A binder for this site on the Piscirickettsiaceae UPF0225 protein CYQ88_06600 has to match a chemically mixed surface, where aromatic and aliphatic side chains lie among carboxylates, amides and exposed backbone, mostly on strands and loops. All structures and binding outcomes described here come from computation, and none has been measured.

Target sequence: MSKLCPCGSKKTYSNCCEPFHLGQATAQTAEALMRSRYSAYVLENETYLLKTWAKTTRPGQIPFEKGLVWTKLRVIKTQKGQATDTEGKVWFKAYYQQADQKGVMSEKSFFIRDEQSQWVYVNGEVR

Starting minibinder, 86 residues: DLARRLHRRVRRQYERVYKQSDIAQKRALVLIFLRFEGRQRQILREAAESADAGSERSRREADRRLRELAREFERRMEELLREFQQ

Predicted starting complex, target first:
């Protein structure tokens, strides 16, 4: 039974984010990178998150919150971040549940191309 | 009001740690603080919906839960700071 991708694309994981996580494909837009990183947060795939993080801002480790389940991703808008751009911004809301509590986290994320012309995450405003 | 006082105290601690954190740490802190706020609201809602709402006993029980929650958050914040320093 194929599982839907956590990013909310309505595609199966194997036809959406899994190739990125396995290193078989690279994201062609900032939004695609952001969705693949969201799926990696859902799956607690630290290696992928660090690999796709700009070296200048990359953390030493990623603290995953115990018992947190990401339930929905909503991309609000993007600015640049297309195949021909060198930088991009993505605004999104990530919905979560922890025990009996539901909530939403908002982020404005900033992306650039690295030395190999691959999209990487730089930083963001989280609230 | 106890809930408001505890929220201010917890928020000040959260803000101090947040300012000195990288973006991955900031994301973790936001989630923990949002959880604190959600649980505080839940405690207040449950007290208002109880059979003895408004009683001194109900009020003391809600206050006990609010104080426990604030201490739990403060302990979690200290743990996170140690993790950030590794």
């Amino acid at each position: 039974m194929s599982k839907l991708c956590p990013c909310g694309s309505k595609k199966t994981y194997s036809n959406c984010c899994e190739p990125f996580h396995l290193g078989q494909a690279t994201a062609q837009t900032a939004e695609a990178l952001m969705r693949s990183r969201y799926s990696a947060y859902v799956l607690e795939n630290e290696t992928y998150l660090l690999k796709t993080w700009a070296k200048t801002t990359r953390p030493g480790q990623i603290p995953f919150e115990k018992g947190l389940v990401w339930t929905k991703l909503r991309v609000i808008k993007t600015q640049k971040g297309q195949a021909t751009d060198t930088e991009g911004k993505v605004w999104f809301k990530a919905y979560y549940q922890q025990a009996d509590q539901k909530g939403v986290m908002s982020e404005k994320s900033f992306f650039i191309r690295d030395e190999q012309s691959q999209w990487v995450y730089v930083n963001g405003e989280v609230r | 009001d106890l809930a408001r006082r505890l929220h201010r105290r917890v928020r000040r601690q959260y803000e101090r740690v947040y300012k000195q954190s990288d973006i991955a740490q900031k994301r973790a802190l936001v989630l923990i603080f949002l959880r604190f706020e959600g649980r505080q609201r839940q405690i207040l809602r449950e007290a208002a919906e109880s059979a003895d709402a408004g009683s001194e006993r109900s009020r003391r029980e809600a206050d006990r839960r609010l104080r426990e929650l604030a201490r739990e958050f403060e302990r979690r914040m200290e743990e996170l700071l140690r993790e950030f320093q590794q």

The binder lays its second helix across the site, with further contacts from its first and third helices. Each design applies one or more swaps to the current lead, initially this starting sequence, and the swaps carry forward only if the modelled interface improves.

Design 1 combines D22→R, A24→E, V30→L and R35→S. Loop residue D22 grazes target P59, while on helix 2, A24 rests against target W53 and P59, V30 against target V126 and R127, and R35 pairs with target E65. The modelled interface deteriorates, and the binder can no longer be placed with confidence. Losing a salt bridge or crowding a carboxylate into the alanine's space could be responsible, but the swaps cannot be separated.

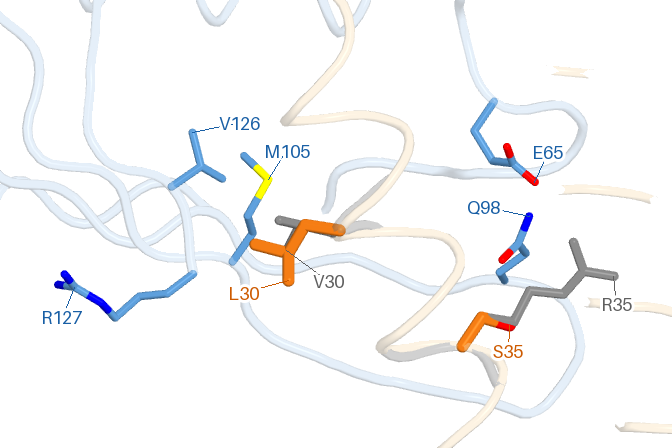
R35→S and V30→L, overlaid on the earlier pose near target E65, Q98, V126 and R127, with old side chains gray, new ones orange and target residues blue. Dashes in these pictures mark polar contacts in a single prediction; the text follows the consensus of the predictions, so the two can differ.

Design 2 makes the swap G38→I on helix 2, where the glycine only brushes target Q101. Here too the modelled interface deteriorates. No reliable pose emerges, so a lack of room for the branched side chain is only a conjecture.

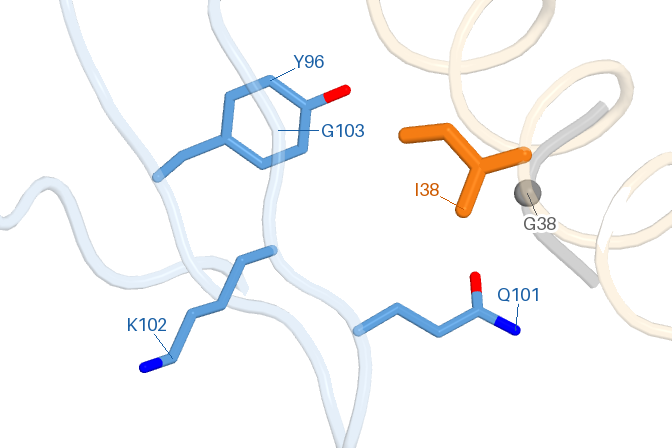
G38→I beside target Y96, Q101, K102 and G103.

In design 3, I23→Q replaces an isoleucine near the start of helix 2 that lies against target W53, Y121, N123 and G124. The modelled interface improves greatly, and this becomes the current lead. Glutamine retains most of the packing and adds hydrogen bonds to target Y121 and the backbone of G124. Its amide probably satisfies polar groups that a hydrocarbon can only cover.

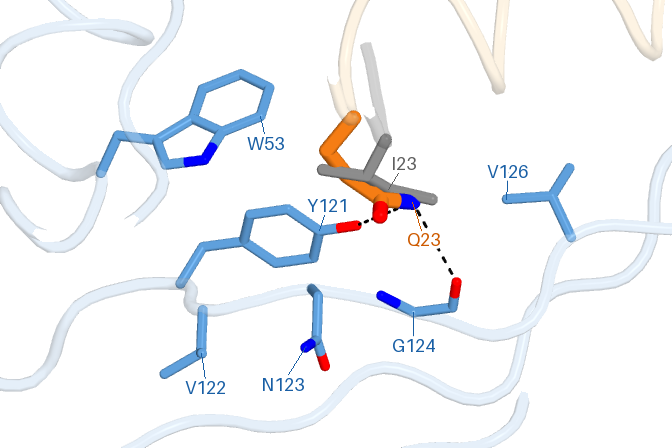
I23→Q among target W53, Y121, N123 and G124.

Design 4 introduces R35→F, replacing an arginine that forms a salt bridge with target E65 and a hydrogen bond with target Q98. The modelled interface improves, so F35 joins Q23 in the current lead. The phenylalanine sits against target Q98 and Q101 and makes a backbone hydrogen bond to the latter. Binder L31 now reaches target L68, and binder R39 pairs with target D100. These gains apparently outweigh the arginine's polar contacts.

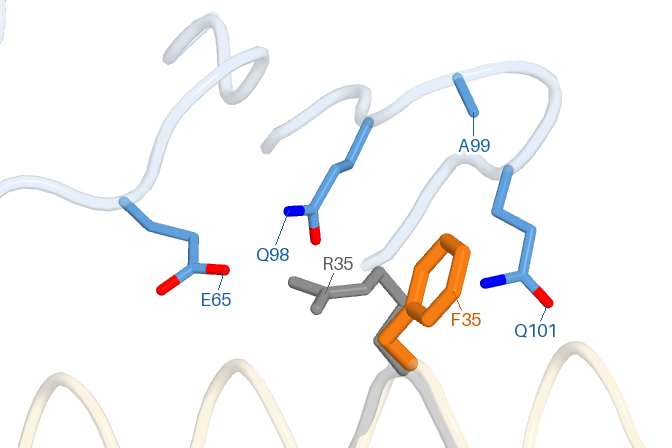
R35→F with target E65, Q98, A99 and Q101.

Design 5 shortens a helix 3 side chain through E83→D, at a position with no steady target contact in the current lead. The modelled interface is essentially unchanged. Aspartate merely skims target Q61, and the small contact shifts elsewhere seem to balance out.

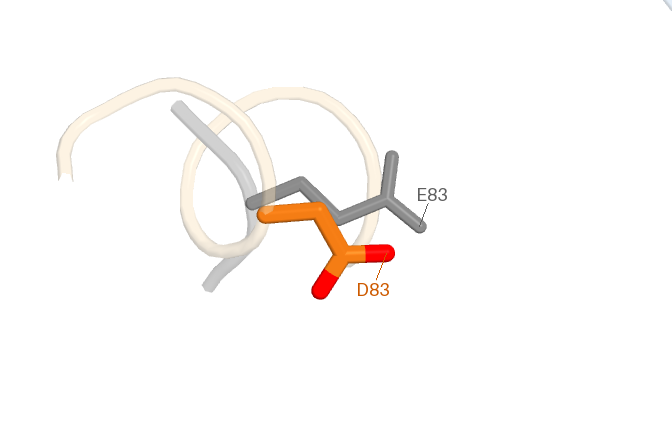
E83→D, with no target residue close enough to be drawn.

Design 6 carries Q25→M, V30→F, R39→S and R76→Q. Beforehand, Q25 grazes target P63, V30 covers target V126 and R127, and R39 and helix 3 residue R76 form salt bridges with target D100 and E65, respectively. Together the swaps make the modelled interface deteriorate. F30 additionally reaches target M105 and S39 hydrogen-bonds to target Q101, but both salt bridges disappear, a plausible cost beside these acidic loops.

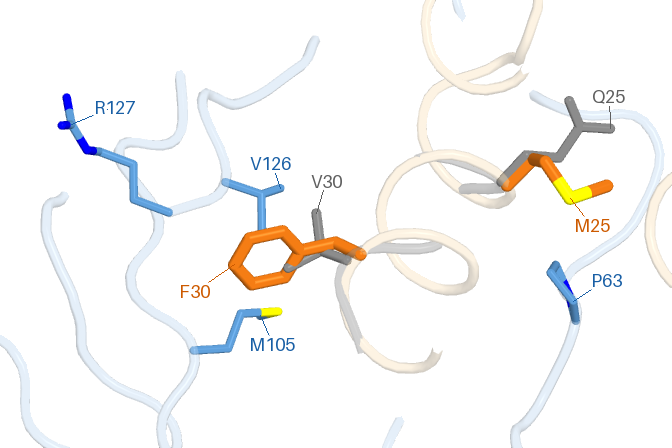
V30→F and Q25→M near target P63, M105, V126 and R127.

Design 7 reverses a charge on helix 2 with R39→E, where arginine pairs with target D100 and makes a backbone hydrogen bond to target Q101. The modelled interface deteriorates sharply. Glutamate hydrogen-bonds to target Q101, but the salt bridge is gone, and repulsion from target D100 probably takes its place.

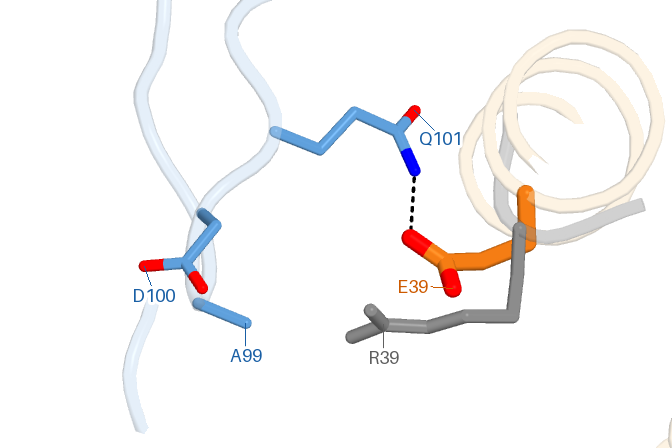
R39→E next to target A99, D100 and Q101.

Design 8 also reverses a charge, through E83→R, at a residue lacking a persistent target partner. This leaves the modelled interface about level. Arginine makes only glancing contact with target Q61, which, together with the aspartate result, suggests that charge matters little at this edge.

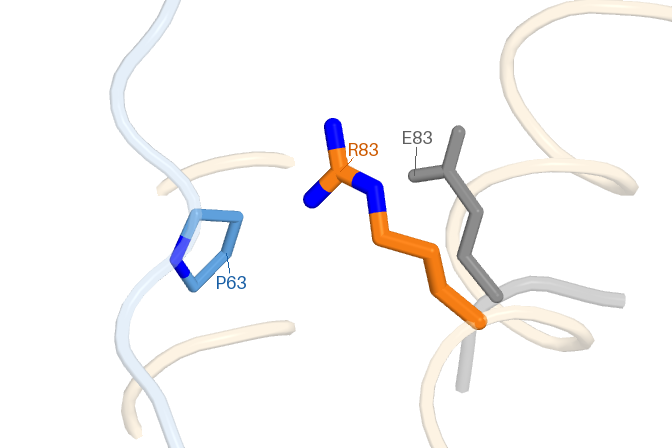
R83 from the swap E83→R, with target P63.

In design 9, Q23→N removes a methylene from the glutamine that nestles among target W53, Y121, N123 and G124. The modelled interface deteriorates. Asparagine preserves the hydrogen bonds to target Y121 and G124, yet packs only against N123. The position therefore seems to need glutamine's length as well as its amide.

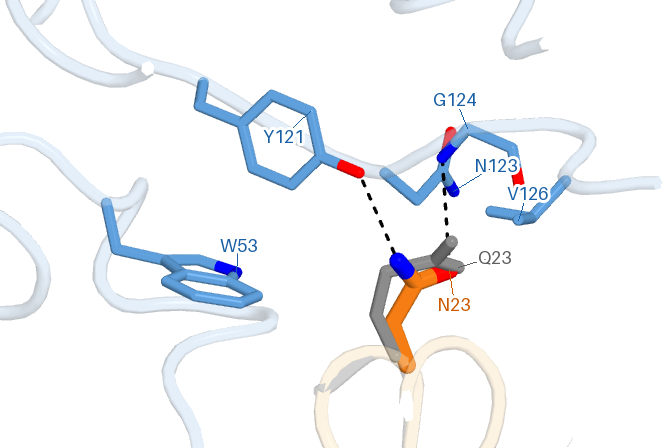
Q23→N with target W53, Y121, N123 and G124.

Design 10 brings together D22→N, Q25→V, R27→K and L34→K. In the current lead, D22 rests on target P59, Q25 brushes target P63, and L34 leans on target Y96. R27, on helix 2, pairs with target E107, hydrogen-bonds to target Y41 and Y121, and touches target M105. The modelled interface improves markedly, and all four swaps carry forward.

K27 keeps the salt bridge and the packing against target Y41 without arginine's hydrogen bonds, while K34 gains a hydrogen bond to the backbone of target V104. N22 and V25 have little or no target contact. Elsewhere, binder Y18 regains a hydrogen bond to the backbone of target V126, and binder R39 loses its salt bridge. Lysine is a good donor for an exposed carbonyl, so the new backbone bond may contribute, although no single swap can be credited.

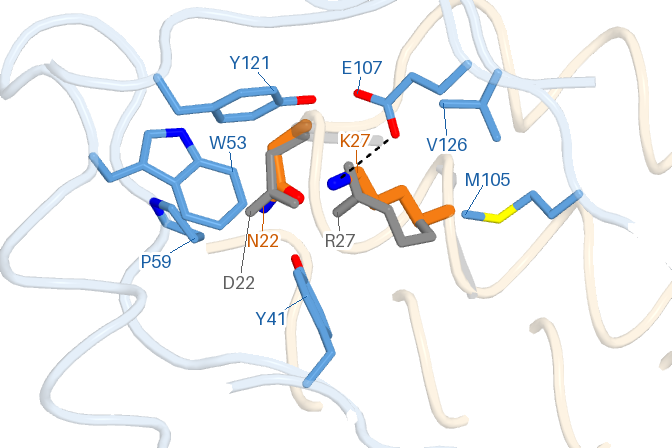
R27→K and D22→N with target Y41, P59, E107 and Y121.

Design 11 contains V30→E, F35→V, R39→E and L80→A. V30 lies against target V126 and R127, F35 against target Q98 and Q101, and helix 3 residue L80 against target P63, while R39 now only skims target Q101. A large deterioration of the modelled interface follows. E30 loses target R127, V35 exchanges target Q101 for Y96, and A80 falls short of the target. Binder Y18, Q23 and K34 also lose hydrogen bonds. Reduced nonpolar bulk and added negative charge may both be at fault.

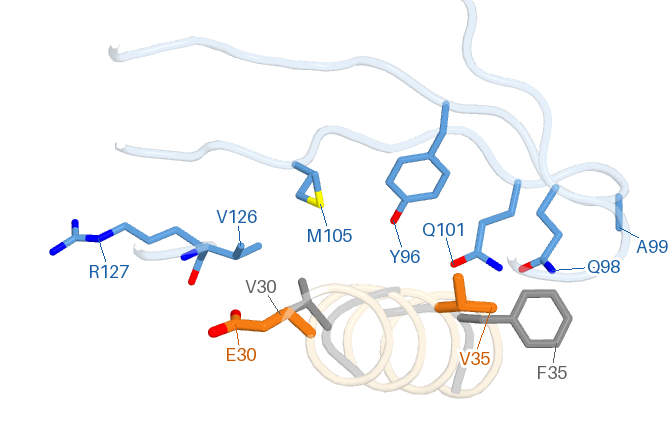
F35→V and V30→E near target Y96, Q98, Q101, V126 and R127.

Design 12 spans all three helices with Y18→D, Q23→Y, I32→Y and F84→L. Y18 bonds to the backbone of target V126, Q23 bonds to target Y121 and G124, I32 grazes target E65, and F84 covers target Q61, I62 and P63. The modelled interface deteriorates severely. D18 and L84 have no steady contacts, and Y23 retains only packing against target N123. Y32 settles on target E65, which presumably cannot offset losses at such widely spaced anchors.

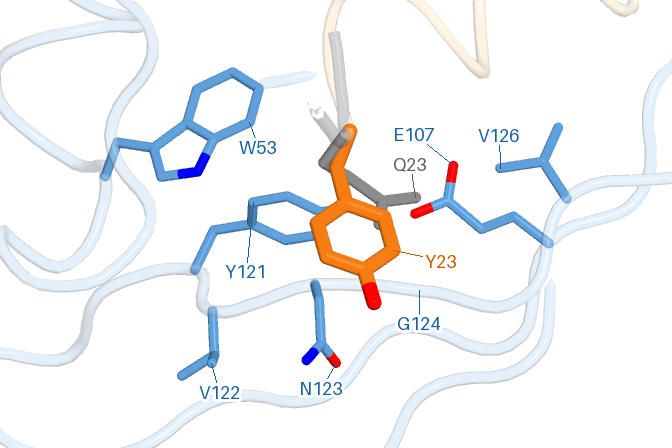
Q23→Y among target W53, Y121, N123 and G124.

Design 13 makes the swap L31→Y in the middle of helix 2, where leucine sits among target E65, L68, W70, Y96 and M105. With this change the modelled interface deteriorates greatly. Tyrosine hydrogen-bonds to target Q98 but loses target W70 and M105, suggesting that the rigid ring cannot enter the hydrophobic recess that leucine fills.

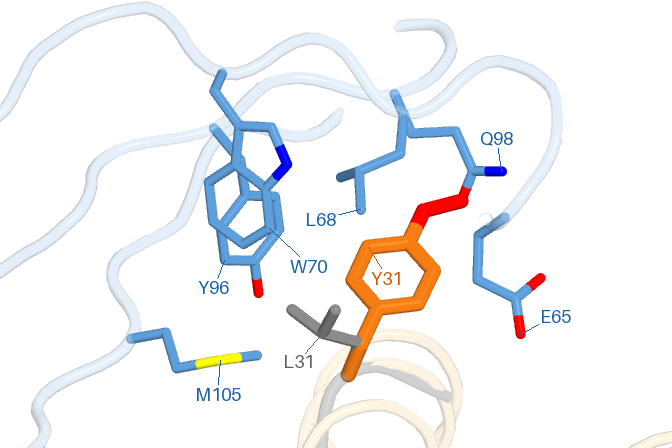
L31→Y with target L68, W70, Y96, Q98 and M105.

Design 14 combines K34→L, F35→Y, R39→Q and S58→T. K34 bonds to the backbone of target V104, F35 rests on target Q98 and Q101, R39 brushes target Q101, and S58 on helix 3 has no steady contact. The result is a deterioration of the modelled interface. Q39 gains hydrogen bonding to target Q101 and Y35 keeps the ring packing, but the backbone hydrogen bonds at binder positions 34 and 35 vanish, which may explain the net loss.

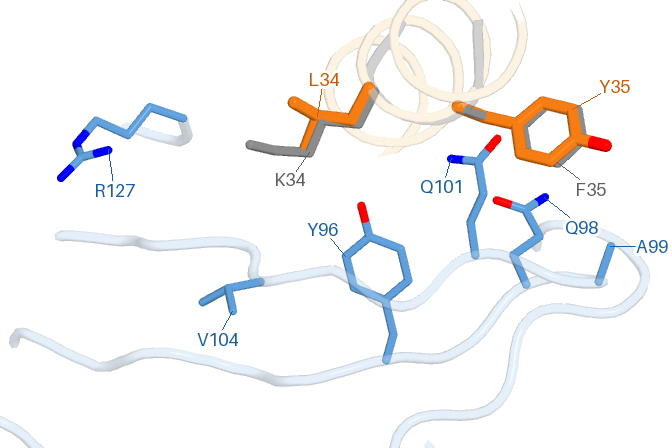
F35→Y and K34→L beside target Y96, Q98, Q101 and V104.

Design 15 applies A24→T, K34→D, F35→L and L80→M. A24 and L80 lie against target P59 and P63, respectively, K34 bonds to target V104, and F35 meets target Q98 and Q101. The modelled interface deteriorates steeply, with no dependable placement of the binder. An aspartate side chain cannot replace lysine as a hydrogen bond donor, but there are no contacts to establish the cause.

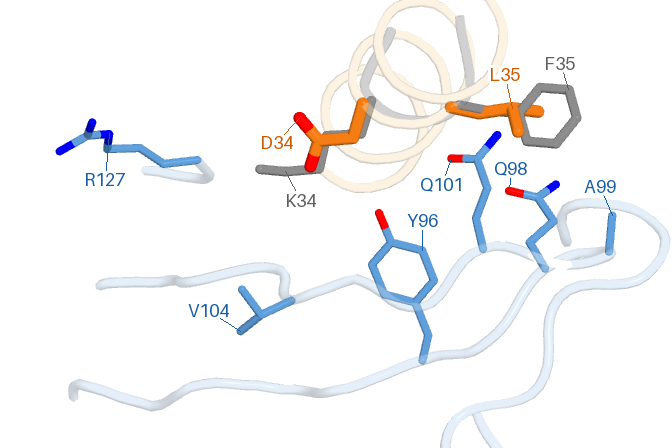
F35→L and K34→D, overlaid on the earlier pose near target Y96, Q98, Q101 and V104.

In design 16, N22→S alters the loop residue that lightly touches target P59. The modelled interface deteriorates. Serine has no steady target contact, and packing elsewhere is both gained and lost, so the contacts do not clearly explain the result.

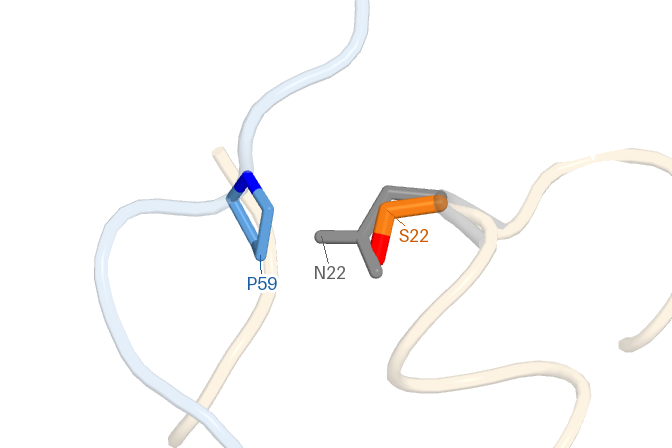
N22→S near target P59.

Design 17 introduces L31→W, enlarging the leucine surrounded by target E65, L68, W70, Y96 and M105. The deterioration of the modelled interface is large. Like tyrosine, tryptophan reaches target Q98 and gives up target W70 and M105, while binder Y18, K34 and F35 lose hydrogen bonds. A ring too bulky for the recess probably disturbs the seating of the binder.

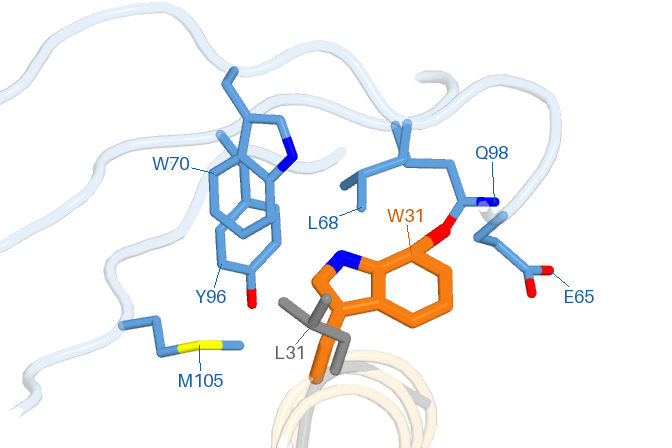
L31→W amid target L68, W70, Y96, Q98 and M105.

Design 18 changes only the lysine that bonds to the backbone of target V104, through K34→I. The modelled interface deteriorates. Isoleucine just grazes target Y96, Q101 and V104, and hydrogen bonds from binder Y18 to target V126 and from binder Q23 to target Y121 are also lost. This isolated swap supports the inference that a long donor suits position 34 better than a hydrocarbon.

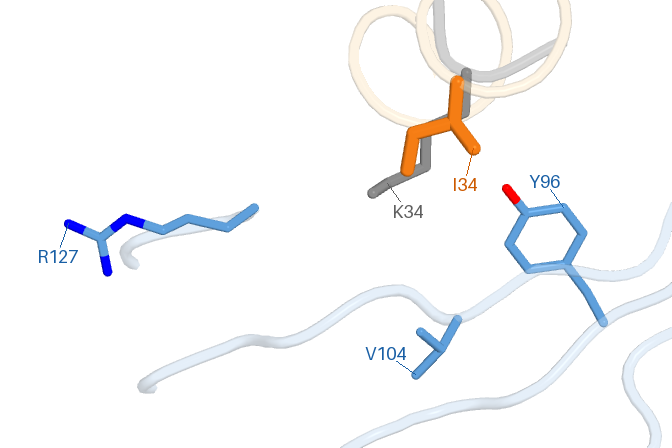
K34→I with target Y96, V104 and R127.

The best design overall is design 10, whose modelled interface is confidently predicted and greatly improved over the start. It carries D22→N, I23→Q, Q25→V, R27→K, L34→K and R35→F.

Final sequence: DLARRLHRRVRRQYERVYKQSNQAVKKALVLIFKFFEGRQRQILREAAESADAGSERSRREADRRLRELAREFERRMEELLREFQQ

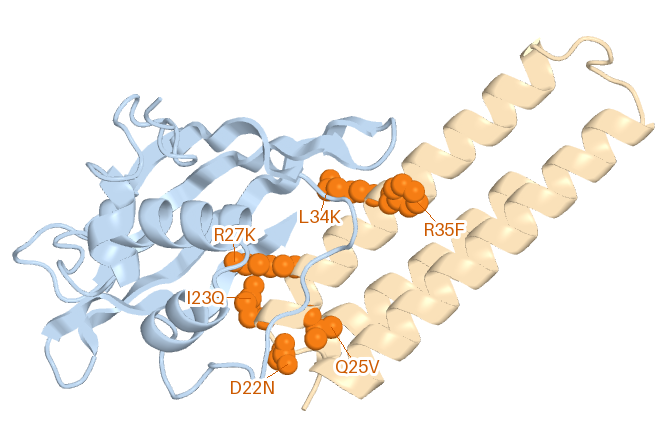
The whole final complex, with the target pale blue, the binder pale orange and side chains that differ from the start as orange spheres.

The predictions favor a binder whose second helix combines fitted packing with hydrogen bonds to the target's backbone. Position 23 calls for glutamine, long enough to reach target W53 while bonding to target Y121 and G124, and position 31 for leucine against target W70 and M105. Lysine at 34 serves the backbone of target V104, and phenylalanine at 35 suits target Q98 and Q101. Asparagine is preferred to serine at 22, for unclear reasons.

Other features of the favored interface are not tested singly. These are cations at binder positions 27 and 76 facing target E107 and E65, binder Y18 bonding to target V126, small nonpolar residues at 24, 28 and 30, and binder L80 and F84 covering the loop around target P63. Position 83 tolerates either charge. The predictions disfavor large aromatics at 31, a shorter amide or a hydrocarbon at 23, isoleucine at 34 or 38, and negative charge at 39 beside target D100.